# Mutating a nanobody against an HMA domain

The target is an HMA domain-containing protein from Candidatus Lambdaproteobacteria.

Target sequence: MKNATLKVEKMKCGGCTSKVEGIAKEFGLAEAKASFETGLLELGFEGDPDLNQLAQKITQAGYPAQLG

Starting nanobody, numbered sequentially along the chain: EVQLVESGGGLVQPGGSLRLSCTTSTSLSRIAIVGWYRQAPGKQRELVASITKLGYTRYADSMKGRFTISRDNARNTVFLEMNNLTTEDTAVYYCNAFIVVRPGRGLDYWGQGTQVTVSS

The two are predicted to dock like this:
């Protein structure tokens, strides 16, 4: 299993982290864990997913995101 | 190929309401995110509202409290209820569907748009 991290701004609570994690899982990643305390989204996956596209969709949801 | 058909646009007076519909050619259960965007002449297309497959919603700050996005899975339709409209809401409104076509890869599909005009 491969891993990656996104920096995600504006997560303020558990509702925000659940929304961000949900987007990543709907995108097809095996694991996604977000923390509003650190501002990080930790990802687990196989293959070669388009993480830039994922970051764009998380940003469009209101949480500016970029590859770390 | 996924097709999106917007309807419900038209002319309305300031303070009025409209309900836009976006009917999809595929099940809403296959669509990760459905969004409403708008573009006024000379401006960039901007997000109005979105709703995920799980029901999480997002509204642009200027629309919050006036607009409501919802979905009807049985009819493959997403709605945008627009209330207290002002002339600044005049734009072409587009439906967008983001579909994950394989793990880690998605595609955006766009409708042709429906005109909303707010004028006295």
């Amino acid at each position: 299993m491969k891993n990656a991290t996104l920096k995600v701004e504006k997560m303020k609570c558990g509702g925000c982290t659940s929304k961000v994690e949900g987007i990543a899982k709907e995108f097809g990643l095996a694991e996604a864990k977000a923390s509003f305390e650190t501002g990080l989204l930790e990802l687990g996956f196989e293959g070669d997913p388009d993480l830039n596209q994922l970051a764009q969709k998380i940003t469009q949801a209101g949480y500016p995101a970029q590859l770390g | 190929e996924v097709q999106l058909v917007e309807s419900g646009g038209g002319l309305v007076q300031p303070g009025g309401s409209l309900r836009l519909s976006c009917t999809t050619s595929t099940s809403l259960s296959r669509i990760a995110i459905v969004g409403w965007y708008r573009q006024a002449p000379g401006k960039q297309r901007e997000l109005v509202a979105s709703i995920t497959k799980l029901g999480y919603t997002r509204y642009a700050d200027s629309m919050k409290g006036r607009f409501t996005i919802s979905r009807d899975n049985a009819r493959n339709t997403v709605f945008l209820e627009m209330n207290n409209l002002t002339t600044e809401d005049t734009a072409v409104y587009y439906c967008n569907a983001f579909i994950v076509v394989r793990p880690g890869r998605g595609l955006d599909y766009w409708g042709q748009g429906t005109q909303v005009t707010v004028s006295s």

None of these binders has been made or tested, and every structure and binding effect is a prediction.

## Mutant 1

With R58Q, F98Y and G106N, would you expect a stronger or weaker binder? Weaker, by prediction.

In the starting design, our current lead, CDR2's Arg58 packs against the target's Ala61 and Gly62. In CDR3, Phe98 rests on target Phe27, Gln53 and Lys57, and the Gly106 backbone hydrogen-bonds to Gln53. The mutant has no reliable docked arrangement, so we cannot single out a cause.

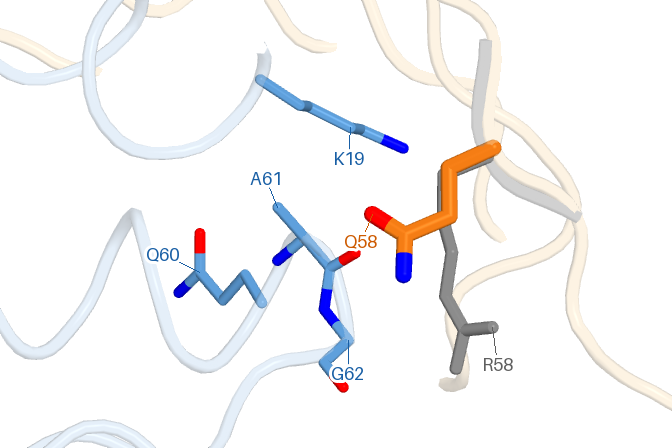
R58Q overlaid on the earlier pose near Lys19, Gln60, Ala61 and Gly62, with the old side chain gray, the new orange and target residues blue. Throughout, dashed lines are the polar contacts of just the one model drawn; only those that persist from model to model count as bonds in the text.

## Mutant 2

Suppose we swap in Y56R, R105P and G106A: is that an upgrade? No, a predicted downgrade.

The lead's Tyr56 packs on target Lys19, and its Arg105 forms a salt bridge with target Asp50. Arginine at 56 might repel the lysine, while proline cannot keep the bridge and, like alanine at 106, restricts the loop. With the pose uncertain, these remain inferences.

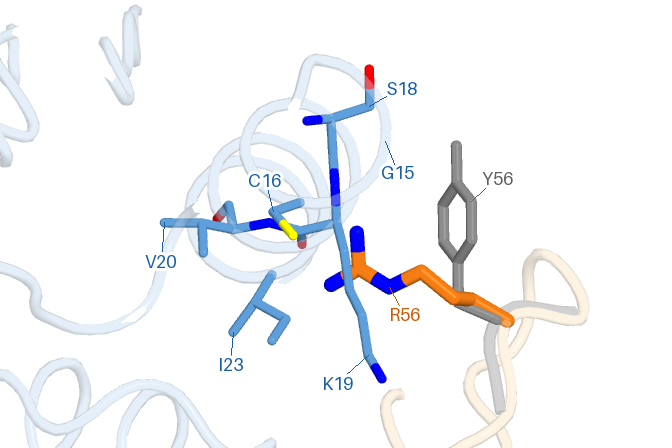
Y56R overlaid on the earlier pose near target Ser18, Lys19 and Ile23.

## Mutant 3

Were the binder to carry T57E and G106L, how would it fare? Likely worse than the current lead.

Binder Thr57 and Gly106 use their backbones to hydrogen-bond to target Lys19 and Gln53, respectively. New side chains could disturb that geometry, but no dependable pose emerges to show it.

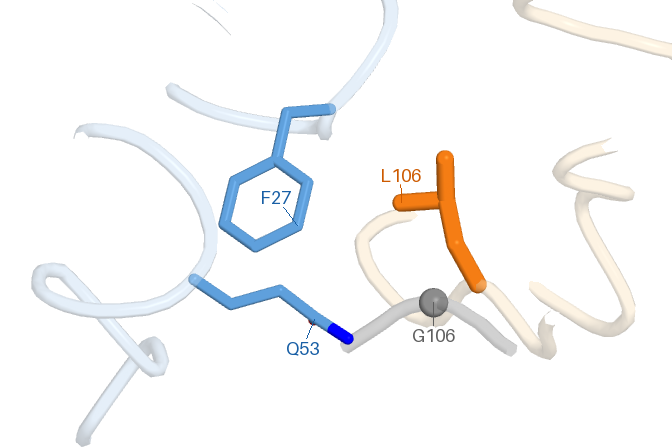
G106L overlaid on the earlier pose beside target Phe27 and Gln53.

## Mutant 4

In what direction, if any, would F98Q move binding? Downward, in the prediction.

This lone mutation is enough to leave the docking uncertain. The binder's Phe98 probably matters because its flat, nonpolar ring covers target Phe27 and the carbon stretches of Gln53 and Lys57, which a flexible, polar glutamine would do poorly.

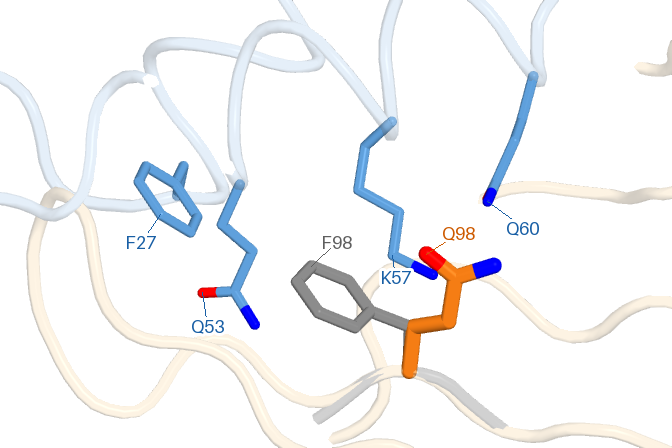
F98Q overlaid on the earlier pose among target Phe27, Gln53 and Lys57.

## Mutant 5

Would a mutant with K53T and G104R bind less well than the current lead? Yes, it is predicted to.

Threonine cannot reproduce the salt bridge from CDR2's Lys53 to target Glu26. CDR3's Gly104 makes backbone-to-backbone hydrogen bonds with target Phe27 and Asp50, a close approach that may leave no room for arginine. Either could explain why no convincing pose appears.

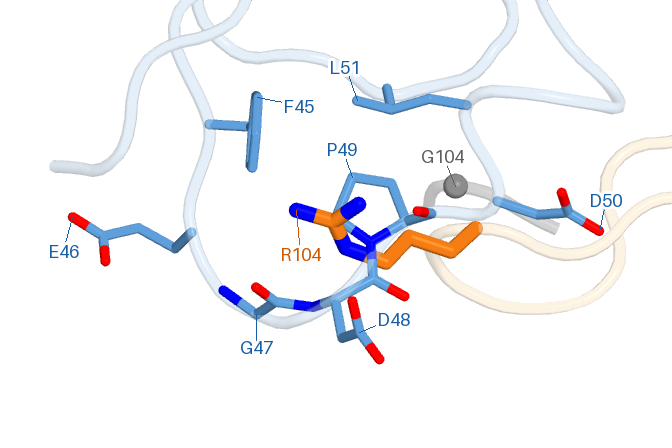
G104R overlaid on the earlier pose near target Asp48, Pro49 and Asp50.

## Mutant 6

Are V100F and G104S together enhancing, neutral or detrimental? Detrimental to predicted affinity.

The lead's Val100, in CDR3, packs on target Phe27. Phenylalanine adds bulk there, while serine puts a side chain where Gly104 hugs the target backbone. The docking is unresolved, and this pair cannot tell us which mutation is responsible.

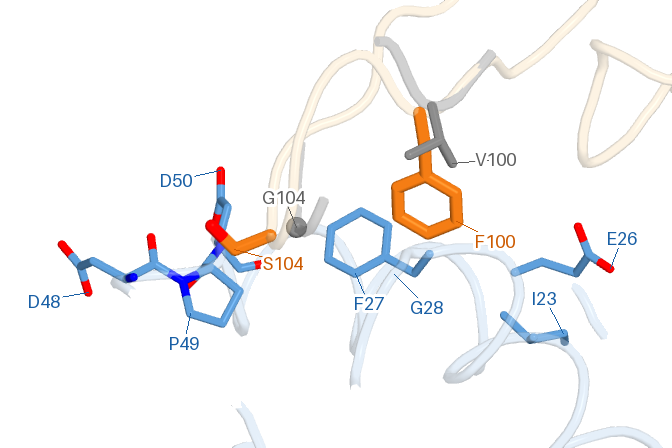
G104S and V100F overlaid on the earlier pose near target Glu26, Phe27 and Asp50.

## Mutant 7

With L54M and R58Y, would you expect a stronger or weaker binder? Far stronger, by prediction, and this becomes the current lead.

Neither leucine nor methionine at binder position 54 touches the target consistently. Tyr58 packs on target Ala61 and Gly62 as arginine did, and binder Leu47 gains contact with target Gln60. A rigid ring may suit those small residues better, but the contacts hardly explain so large a gain, and neither mutation is isolated.

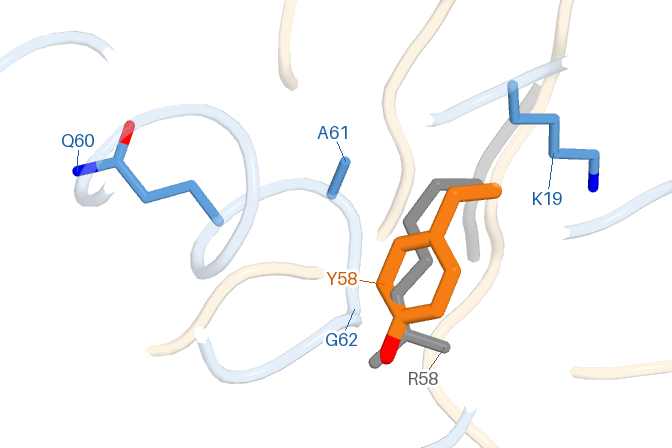
R58Y near target Lys19, Gln60, Ala61 and Gly62.

## Mutant 8

Suppose we swap in A32K, L107D and D108T: is that an upgrade? No, a steep predicted downgrade.

In the lead, CDR1's Ala32 packs on target Glu26, while CDR3's Leu107 grazes target Gln53 and its Asp108 pairs with Lys57. Lysine might crowd the alanine's spot despite its complementary charge, and threonine gives up the salt bridge. The mutant cannot be placed reliably.

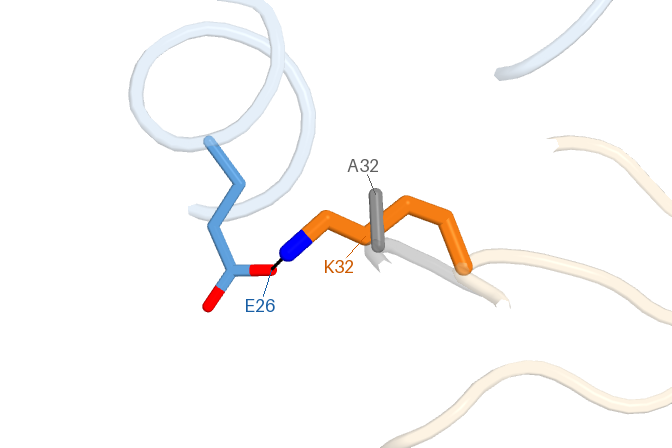
A32K beside target Glu26.

## Mutant 9

Were the binder to carry A32P, F98Y and R105N, how would it fare? Likely far worse than the current lead.

Binder Arg105 now only brushes the target around Asp48 and Asp50, but asparagine removes a positive charge near those acids. Proline may distort CDR1, and tyrosine adds a hydroxyl to the ring facing target Phe27. Without a trustworthy pose, the blame stays undivided.

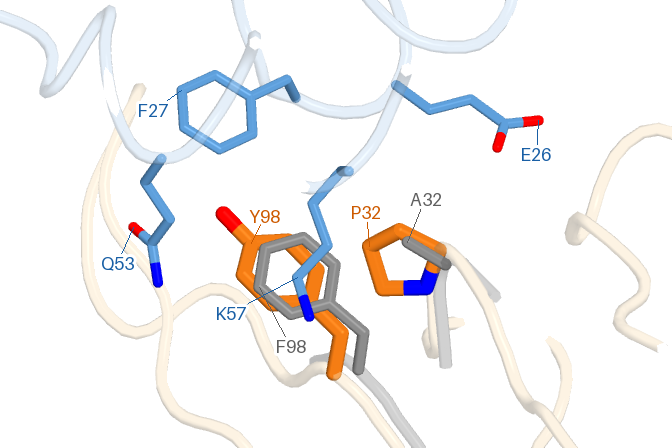
F98Y and A32P near target Glu26, Phe27, Gln53 and Lys57.

## Mutant 10

In what direction, if any, would S50M move binding? Upward, in the prediction, so it joins the current lead.

CDR2's Ser50 scarcely reaches target Ala61, whereas methionine packs against it, plausibly filling a gap with nonpolar surface. The neighbors adjust too: binder Thr52 packs on target Glu26, and the backbones of Lys53 and Met54 hydrogen-bond to it. The gain comes despite losing Lys53's salt bridge and the packing of binder Ala32 and Leu47.

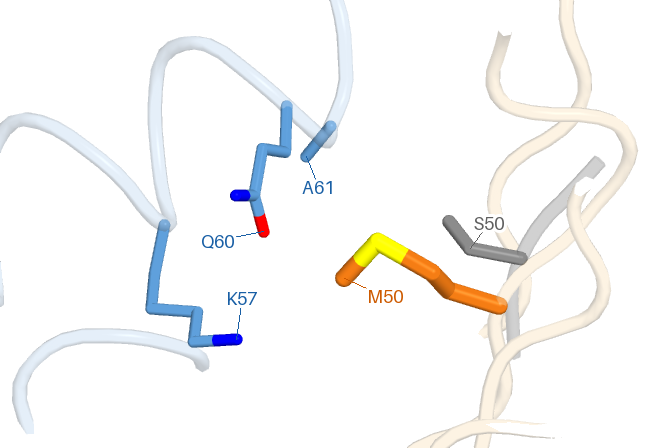
S50M near target Lys57, Gln60 and Ala61.

## Mutant 11

Would the Y58I mutant bind less well than the current lead? Yes, it is predicted to.

By now the binder's Tyr58 packs on target Lys19, Ile23 and Ala61 and hydrogen-bonds to the Lys19 backbone. Isoleucine keeps the packing on Lys19 and Ala61 but loses Ile23 and the bond, suggesting that reach and a hydroxyl both help. Binder Lys53 also loses its bond to target Glu26, and a restored salt bridge from binder Arg105 to Asp50 does not compensate.

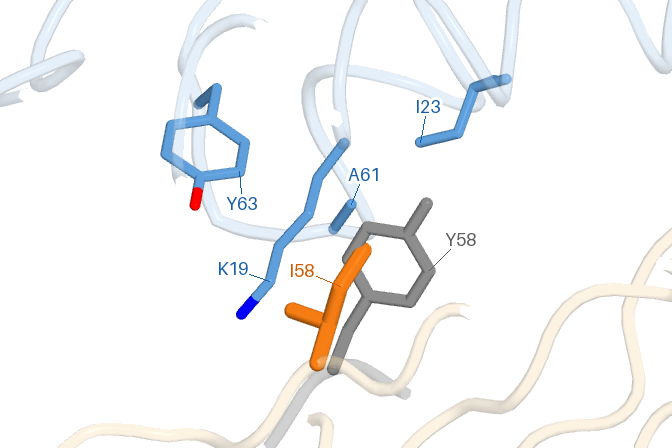
Y58I among target Lys19, Ile23, Ala61 and Tyr63.

## Mutant 12

Are A32V, I33T and G104Y together enhancing, neutral or detrimental? Strongly detrimental to predicted affinity.

CDR1's Ala32 and Ile33 only skim target Glu26 and Ile23. Suspicion therefore falls on replacing Gly104, whose backbone bonds to the target may not tolerate a bulky ring, though the mutant yields no credible pose to confirm it.

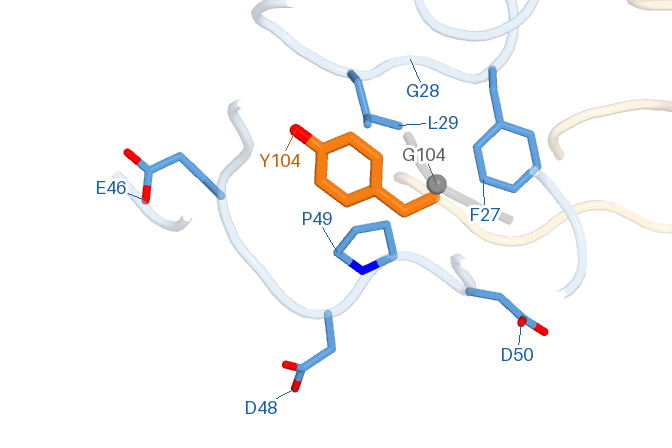
G104Y near target Phe27, Asp48, Pro49 and Asp50.

## Mutant 13

With F98Y and V100L, would you expect a stronger or weaker binder? Weaker, by prediction.

Binder Tyr98 keeps phenylalanine's packing and adds a hydrogen bond to target Gln53, and Leu100 still meets Phe27. Binder Arg105 gains contacts with target Asp48 and Pro49, including a salt bridge, while binder Pro103 leaves target Gly28. These contacts do not explain the decline; added polar bonds may simply fail to repay the cost of displacing water.

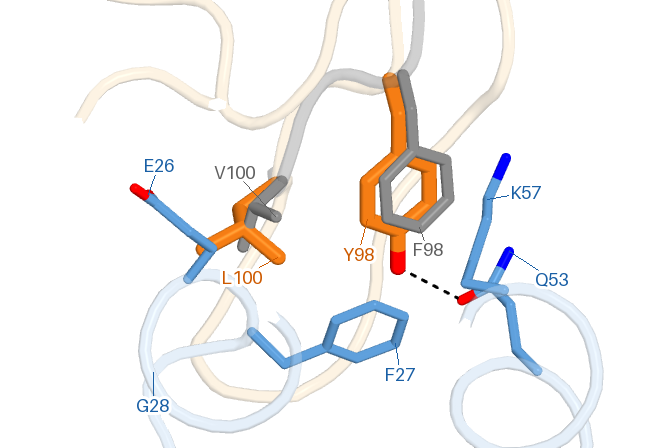
F98Y and V100L near target Glu26, Phe27, Gln53 and Lys57.

## Mutant 14

Suppose we swap in K53R, F98Y and G106L: is that an upgrade? No, a large predicted downgrade.

Arginine preserves the charge of binder Lys53, which contacts target Glu26. The other mutations alter the Phe98 ring and the Gly106 backbone site, both against target Gln53, so crowding there is conceivable. The docking is too uncertain to say.

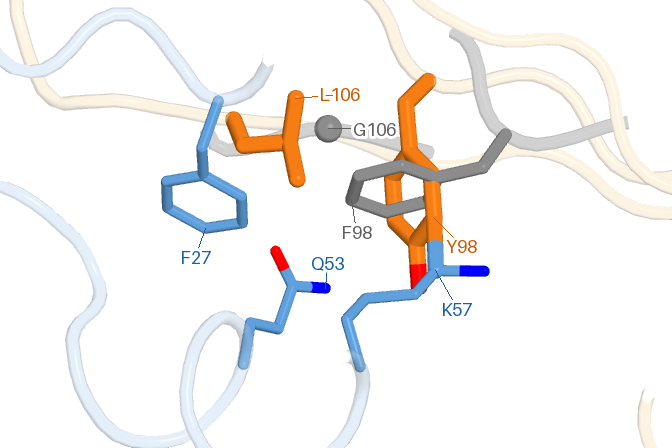
F98Y and G106L near target Phe27, Gln53 and Lys57.

## Mutant 15

Were the binder to carry Y58L and L107Y, how would it fare? Likely far worse than the current lead.

Like isoleucine, binder Leu58 packs on target Lys19 and Ala61 but loses Ile23 and the backbone hydrogen bond. Tyr107 only grazes target Gln53, as leucine did. The visible losses are at 58, although the second mutation may deepen the fall.

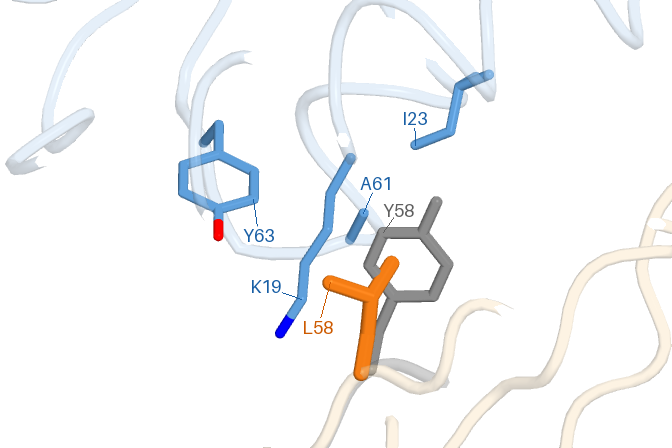
Y58L among target Lys19, Ile23, Ala61 and Tyr63.

## Mutant 16

In what direction, if any, would Y56F, I99V and V100F move binding? Upward, in the prediction, and all three enter the current lead.

Binder Phe56 keeps tyrosine's packing on target Lys19 and Gly22 and adds Ser18, while Phe100 covers Glu26 as well as Phe27. Position 99 makes no lasting contact either way. Binder Ile33 gains target Lys57, while Pro103 loses Gly28 and Gly104 loses its bond to Phe27.

Broader aromatic packing may explain the gain, though no mutation is isolated. V100F also appeared in mutant 6, so G104S or the earlier background probably caused that setback.

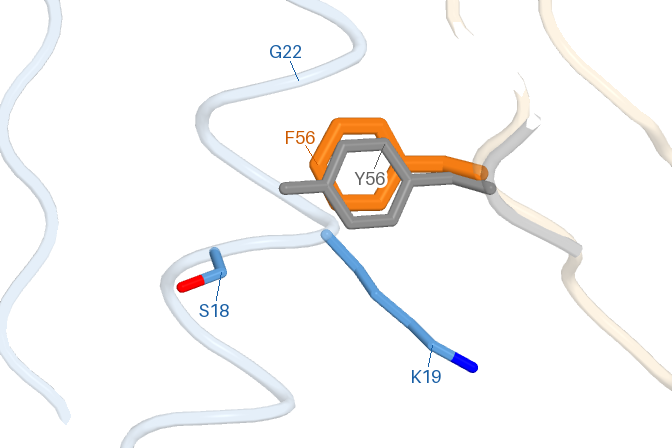
Y56F against target Ser18, Lys19 and Gly22.

## What does this target want?

The best design is mutant 16, carrying S50M, L54M, Y56F, R58Y, I99V and V100F. It has a confidently modelled interface and is predicted to bind far better than the start.

Final sequence: EVQLVESGGGLVQPGGSLRLSCTTSTSLSRIAIVGWYRQAPGKQRELVAMITKMGFTYYADSMKGRFTISRDNARNTVFLEMNNLTTEDTAVYYCNAFVFVRPGRGLDYWGQGTQVTVSS

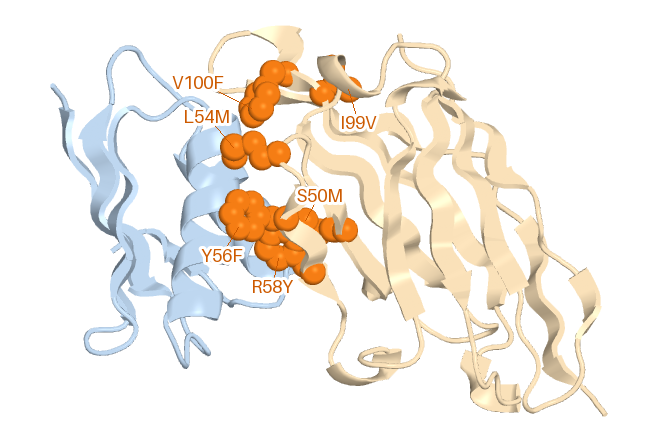
The final complex, with the target pale blue, the binder pale orange and side chains that differ from the start as orange spheres.

The predictions favor aromatic and nonpolar side chains against the target's helices. In CDR2, that means tyrosine at 58, reaching target Ile23 and bonding to the Lys19 backbone, and methionine at 50, against Gln60 and Ala61. In CDR3, it means phenylalanine at 98, over target Phe27, Gln53 and Lys57. Binder Met54, Phe56 and Phe100 extend the packing along the helix from target Ser18 to Phe27, though their individual contributions are unknown.

Polar contacts complete the modelled interface. Binder backbones at 53 and 54 bond to target Glu26 and at 57 to Lys19, while framework Tyr37 bonds to Gln60. Binder Arg102 reaches the backbone of target Asp48, and Arg105 and Asp108 pair with the opposite charges of Asp50 and Lys57.

The predictions argue against isoleucine or leucine at binder position 58 and glutamine at 98. They also discourage tyrosine at 98 and replacing Ala32, Gly104 or Gly106: every such mutant fared worse, although each carried other mutations too.